# Substitutions in a nanobody against a Pseudonocardiaceae putative secreted protein

The target is a putative secreted protein from Pseudonocardiaceae.

Target sequence: MTTLRTALAVVLTSLALLAGANTAQAAINAPAVTDDYLFSKSLAQFSSIRSGSPYADQLDWSSDGCSWSPDNPFGFKFLPACHRHDFGYRNYKRQARFNETSRLRIDDNFKSDLYHQCAGNWACNRTADLYYEAVRKFGAS

Starting nanobody, numbered sequentially rather than by an antibody scheme: QVQLQESGGGLVQPGGSLRLSCAASGTILSENVNGWYRQAPGKERELVASIFPNGATVYAESVEGRFTISRDNVKNTLYLQMNSLKPEDTAMYYCRDYITKSWGQGTQVTVSS

Predicted structure:
């Protein structure tokens, strides 16, 4: 009669250990991952990564598109650049790294992304310049 | 509260002209990026023209040379002058203020074929 109590205690202990093992989640270095996605990836690589929205509990993937203009003006494919610009702003704000120096860096990267999407089209480059001026004027909030 | 009210739409013959107006309250249009969009039945809403705070303008290729976006800063009103109208210009026309993310209710333009 005394051996049955020992077997029940072992089973309950094993179940508790298994339940605890399923709760671990590795924290990322959110600033380093943000900067890699923002400044080291191509725009096409960024867009592919964004479709999976990795680390969504630690990174803000939300976007309202191109905040100050149409998402794809006149057929120019600007929306991916606007997604990356929003990613930069929102994650820098979340990480308490948003200031005029970092904003300028994010805005300059945005201009470069827009020019890349233009592929040398002069009308597209003129439109990109206006989008850049808009983020410089309105983005400091 | 931001309010945008379009007016000036109507029925017009091909080759005719219309001037659309967008009266704004609760925002200062001259400080913002503003635009006109249009939506034909069964189509997505498309950008027609934009004006930036520095006065620079950009146009869809299909309307360049025929349409002119402008702003009256005293009246706080955005305009679209539409000349040489074509049946493909038939749409509901909307104004937008990009900083406040506001839309007007729209005004119908119909160019009879």

All structures and binding effects here come from computation, not measurement.

## Phenylalanine 52 to tyrosine

The first trial changes phenylalanine 52 to tyrosine in the binder's CDR2, and the result is a predicted gain in binding. The starting design has no reliable placement on the target, whereas Tyr52 hydrogen-bonds to target Ser69 and rests against Leu130. The added hydroxyl probably helps fix the ring in place. This variant becomes the reference, the design on which further substitutions are made.

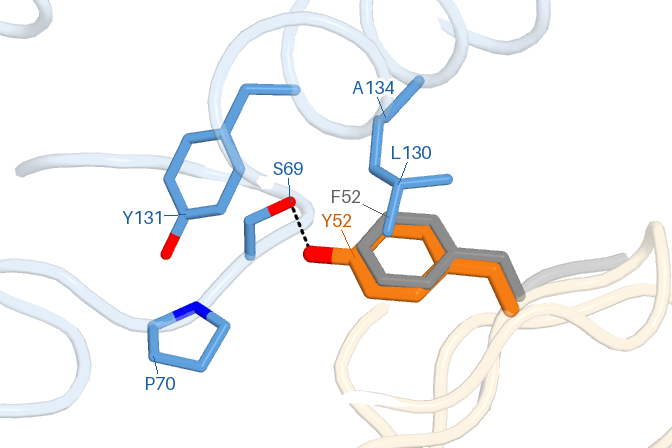
Phenylalanine 52 to tyrosine, with the old side chain gray, the new one orange, and target Ser69, Pro70, Leu130, Tyr131 and Ala134 blue. Here and below, any dashes link polar atoms that lie close in one sampled model; some don't hold up in repeat predictions, and the text doesn't count them.

## Asparagine 32 to lysine

Changing asparagine 32 to lysine in CDR1 gives a far weaker predicted binder. Asn32 only grazes target Phe138, yet with lysine the complex loses its defined arrangement. A long, charged side chain may be unwelcome near that ring, though so faint a contact explains little. Asn32 stays.

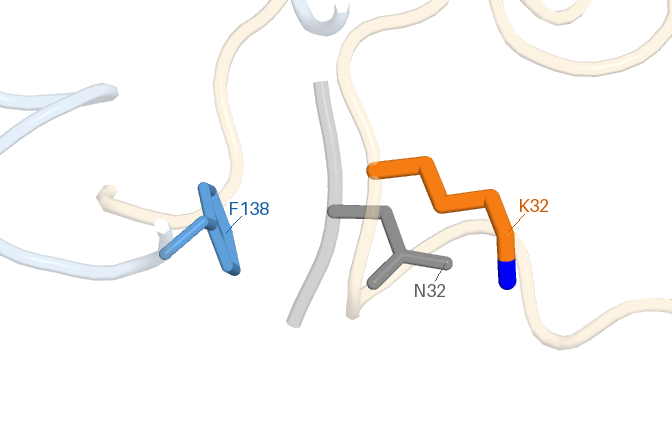
Asparagine 32 to lysine, beside target Phe138.

## Serine 50 to lysine

The computed verdict on serine 50 to lysine is greatly reduced binding. Ser50, in CDR2, sits just within reach of target Pro70, and the variant cannot be placed with confidence. There is probably too little room here for lysine, or too little water for its charge. The reference keeps serine.

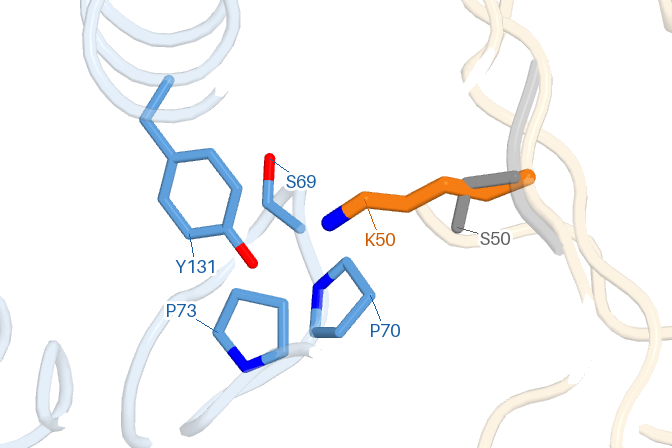
Serine 50 to lysine, overlaid on the reference pose, with target Ser69, Pro70, Pro73 and Tyr131.

## Glutamate 31 to aspartate

If we change glutamate 31 to aspartate, the variant is expected to roughly match the reference. Both acids merely brush target Lys137 and Phe138 from CDR1, so shortening the side chain seems to put little at stake. Glu31 is retained.

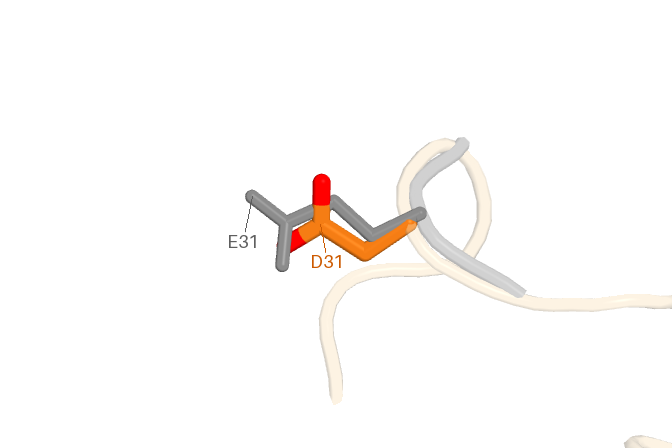
Glutamate 31 to aspartate, with no target residue near enough to be drawn.

## Valine 58 to alanine

When valine 58 to alanine is introduced in CDR2, predicted binding is essentially unchanged. Alanine still meets target Phe74, as valine does, although binder Ala56 loses its contact with target Leu130. A methyl group appears sufficient but offers no advantage, and Val58 stays.

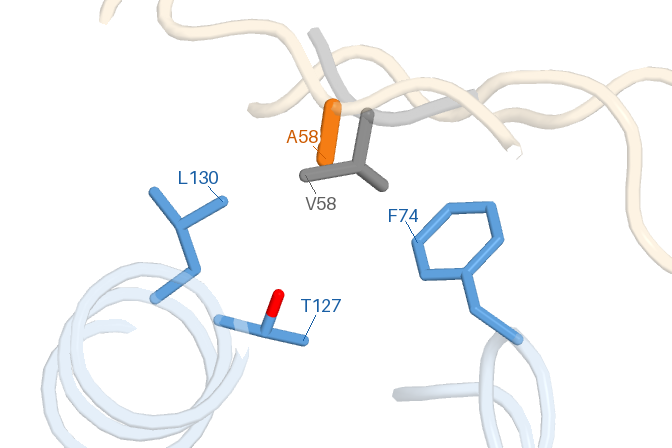
Valine 58 to alanine, with target Phe74, Thr127 and Leu130.

## Tyrosine 59 to tryptophan

For tyrosine 59 to tryptophan, the result is a modelled gain over the reference. Either ring at this CDR2 position makes only glancing contact with target Phe74, so the contacts do not explain the improvement. Trp59 is carried forward.

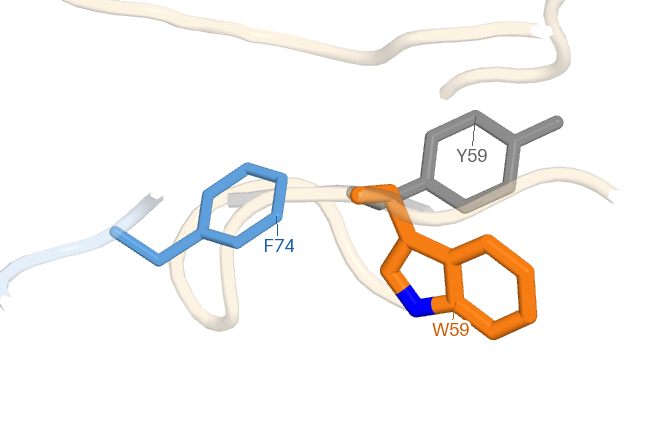
Tyrosine 59 to tryptophan, near target Phe74.

## Valine 33 to methionine

The valine 33 to methionine variant is a weaker predicted binder. Val33, in CDR1, hardly reaches target Trp68 and Phe138, while methionine presses against both and against Ala134. However, the hydrogen bond from binder Tyr52 to target Ser69 disappears, suggesting that the extra bulk disturbs something more valuable than it adds. The reference stands.

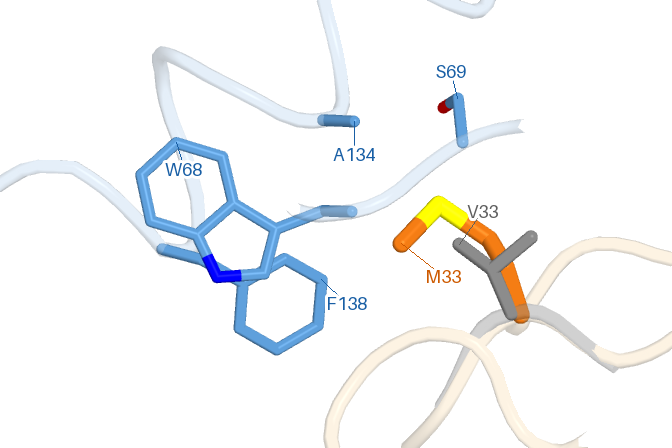
Valine 33 to methionine, among target Trp68, Ser69, Ala134 and Phe138.

## Asparagine 54 to serine

The verdict on asparagine 54 to serine is improved predicted binding. Asn54 already hydrogen-bonds to target Glu133, but serine engages it through a backbone hydrogen bond as well, and binder Tyr52 gains contact with target Ala134. The shorter side chain may let CDR2 settle closer to the helix. Ser54 joins the reference.

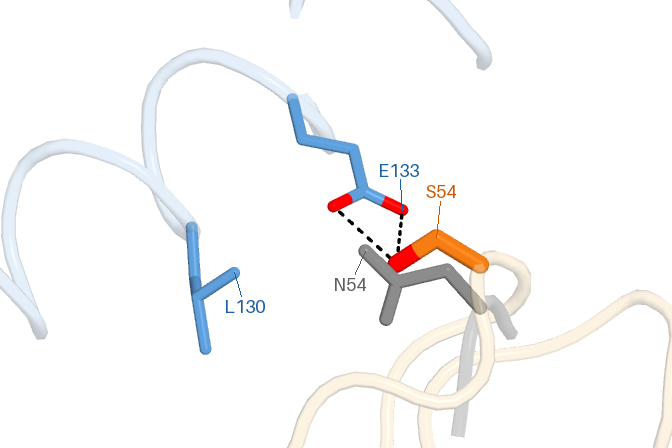
Asparagine 54 to serine, with target Leu130 and Glu133.

## Tyrosine 52 to glutamine

If we change tyrosine 52 to glutamine, the reference is predicted to remain much the better binder. Tyr52 links target loop residue Ser69 with helical Leu130 and Ala134, and no convincing complex survives its replacement. Glutamine can hydrogen-bond, but presumably lacks the reach and rigid surface to do both jobs. Tyrosine stays.

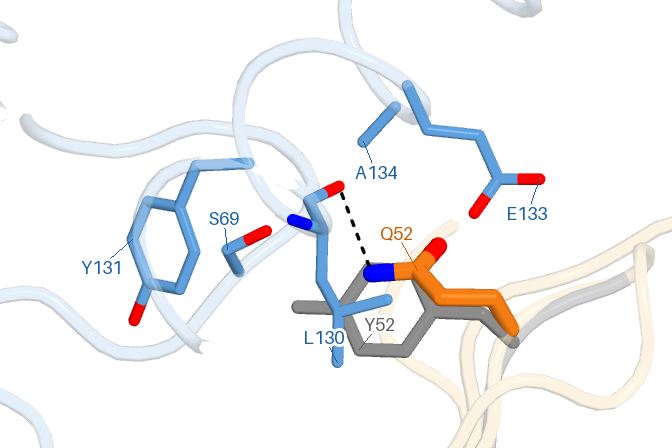
Tyrosine 52 to glutamine, with target Ser69, Leu130, Tyr131, Glu133 and Ala134.

## Isoleucine 99 to leucine

When isoleucine 99 to leucine is introduced in CDR3, modelled binding weakens. Ile99 lies against target Trp68 and Phe138, whereas leucine holds no consistent contact. The two are similarly hydrophobic, so shape is the likely cause. The substitution is dropped.

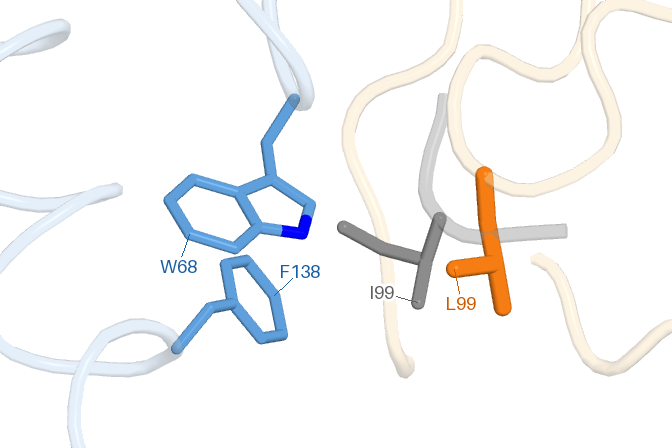
Isoleucine 99 to leucine, beside target Trp68 and Phe138.

## Tyrosine 52 to isoleucine

With tyrosine 52 to isoleucine, the result is a large predicted loss of binding. The arrangement that holds tyrosine against target Ser69, Leu130 and Ala134 gives way to an uncertain placement. Hydrophobicity without a ring or hydroxyl is apparently insufficient, and the reference is unchanged.

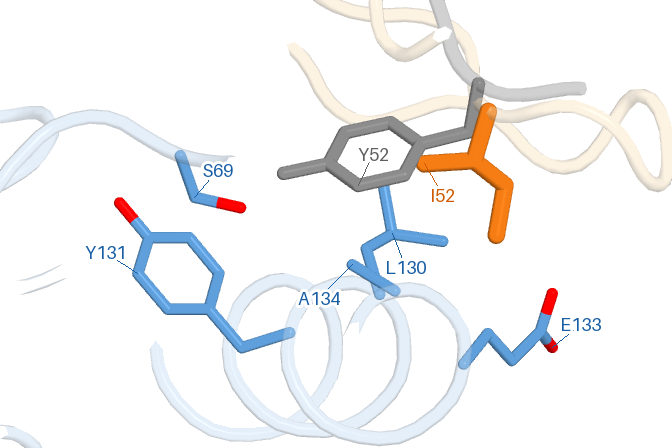
Tyrosine 52 to isoleucine, with target Ser69, Leu130, Tyr131, Glu133 and Ala134.

## Alanine 56 to glycine

Changing alanine 56 to glycine makes a stronger predicted binder. Alanine sits against target Leu130 and glycine scarcely reaches it, so direct contact does not account for the gain. Glycine may relieve crowding or allow a more comfortable CDR2 turn. Gly56 is adopted.

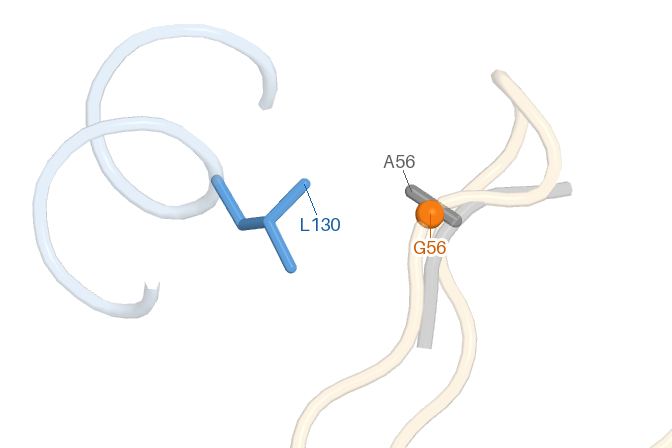
Alanine 56 to glycine, next to target Leu130.

## Valine 58 to asparagine

The computed verdict on valine 58 to asparagine is roughly unchanged binding. Val58 now nestles among target Phe74, Arg126, Thr127 and Leu130. Asparagine keeps Phe74 and Leu130 and hydrogen-bonds to Thr127, which may offset the packing it gives up. Valine remains.

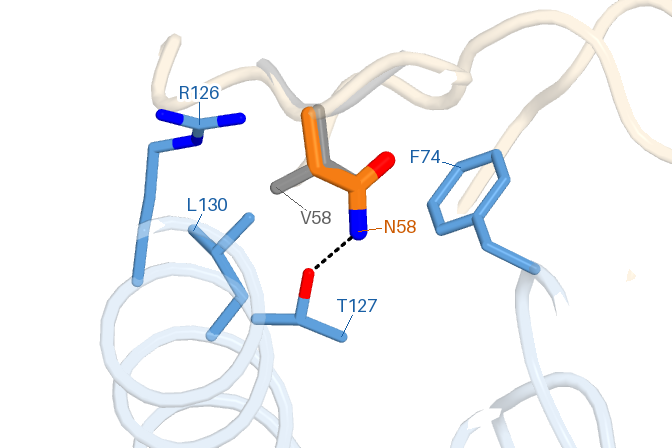
Valine 58 to asparagine, among target Phe74, Arg126, Thr127 and Leu130.

## Glycine 56 to phenylalanine

If we change glycine 56 to phenylalanine, the reference is expected to bind far better than the variant. The ring makes fuller contact with target Leu130 than glycine does, but the nanobody shifts. Binder Leu47 leaves target Pro73 and Phe74 for Trp68, and binder Pro53 loses target Lys137.

Binder Val33 gains contact with target Phe138, and binder Tyr37 hydrogen-bonds to the backbone of target Ser67, apparently without compensating. Bulk here seems to force a poorer fit overall, so Gly56 stays.

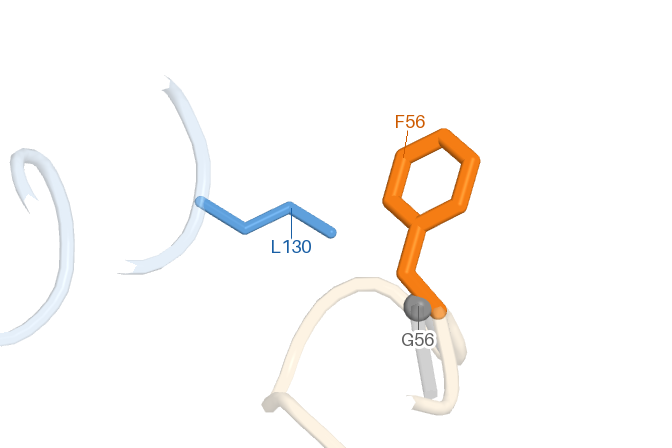
Glycine 56 to phenylalanine, with the old binder overlaid on the new pose beside target Leu130.

## Isoleucine 99 to glutamine

When isoleucine 99 to glutamine is introduced, predicted binding is about the same. Glutamine preserves the contacts with target Trp68 and Phe138 that leucine loses, suggesting that fitting against these rings matters more than being hydrophobic. The reference keeps Ile99.

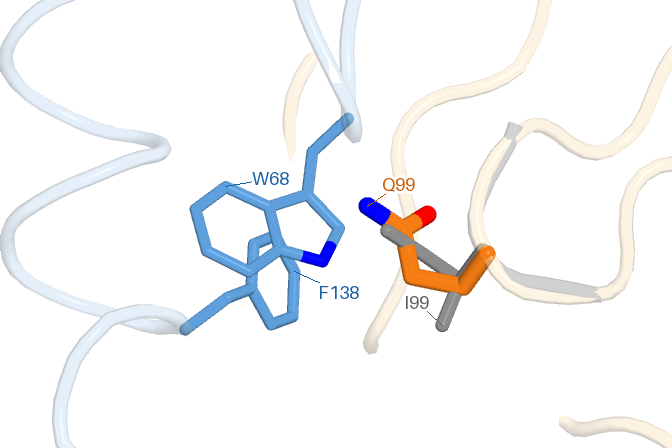
Isoleucine 99 to glutamine, beside target Trp68 and Phe138.

## Tyrosine 98 to alanine

For tyrosine 98 to alanine, the result is a large loss in modelled binding. From CDR3, Tyr98 covers target Trp68, Ser69 and Pro70, while alanine only skims Ser67 and Trp68. Removing the ring probably costs much of the hold on this loop. Tyr98 is retained.

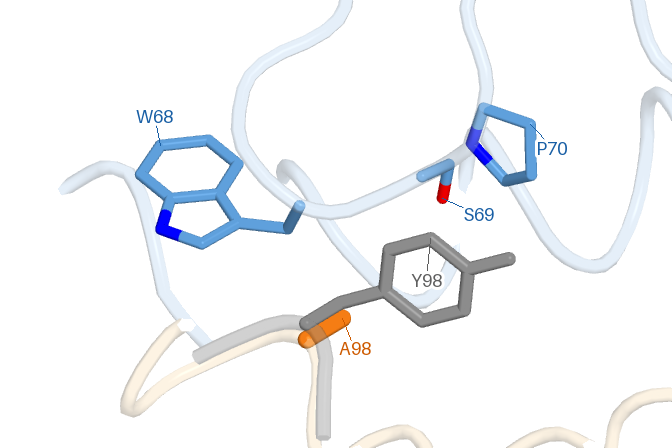
Tyrosine 98 to alanine, with target Trp68, Ser69 and Pro70.

## Tyrosine 52 to arginine

The tyrosine 52 to arginine variant is a far weaker predicted binder. Tyr52 hydrogen-bonds to target Ser69 and lies against Leu130, Tyr131 and Ala134, whereas arginine yields no dependable binding mode. It has the length, but its charge probably suits this largely nonpolar site poorly. The reference stands.

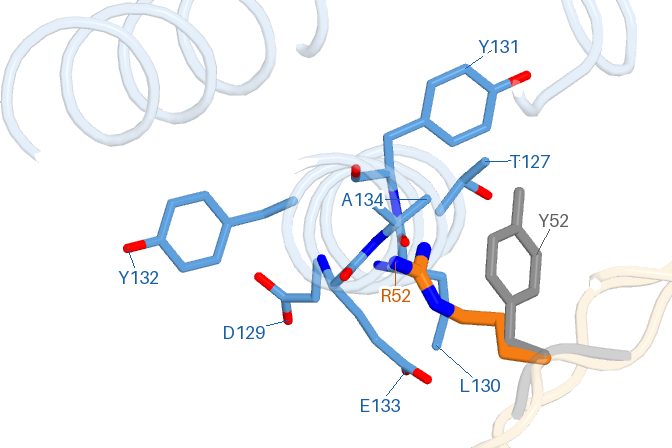
Tyrosine 52 to arginine, overlaid on the reference pose, with target residues including Leu130, Tyr131, Glu133 and Ala134.

## The final design and what the target favors

The best design combines phenylalanine 52 to tyrosine, asparagine 54 to serine, alanine 56 to glycine and tyrosine 59 to tryptophan, all in CDR2. It is predicted to bind far better than the start, with a confidently modelled interface.

Final sequence: QVQLQESGGGLVQPGGSLRLSCAASGTILSENVNGWYRQAPGKERELVASIYPSGGTVWAESVEGRFTISRDNVKNTLYLQMNSLKPEDTAMYYCRDYITKSWGQGTQVTVSS

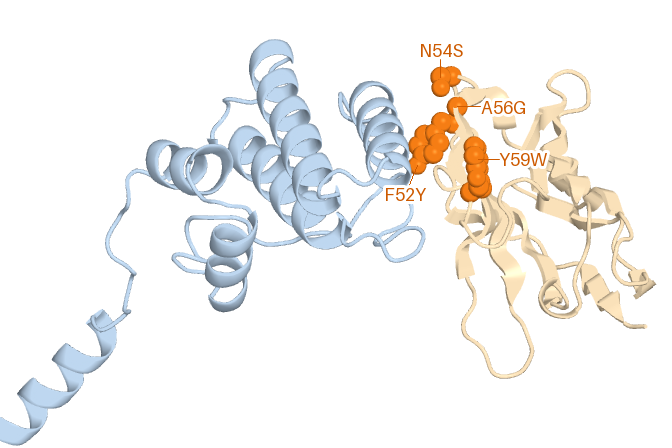
The final complex, with the target pale blue, the binder pale orange and the substituted side chains as orange spheres.

The predictions favor a binder that holds both the target's loop around Trp68 and its helix around Leu130. Binder Tyr52 bridges them with ring and hydroxyl, and phenylalanine, glutamine, isoleucine and arginine all fall short. Along the loop, binder position 98 benefits from tyrosine's broad surface, while position 99 needs a shape that meets target Trp68 and Phe138, as isoleucine and glutamine do. Along the helix, the preference is for small residues: serine at 54 to hydrogen-bond with target Glu133, and glycine at 56. Binder position 58 tolerates valine, alanine or asparagine, and tryptophan is favored at 59 for unclear reasons.

Several untested positions complete the modelled interface. Framework Leu47 and Ala60 meet target Phe74, and binder Pro53 lies against target Lys137 and Phe138. Binder Thr57 and Lys101 make backbone-mediated hydrogen bonds with target Arg126 and Ser67, respectively.

The predictions argue against lysine at binder positions 32 and 50, methionine at 33, phenylalanine at 56 and leucine at 99. Extra contact appears to be a poor trade when it costs the Tyr52 hydrogen bond or shifts the nanobody on its site.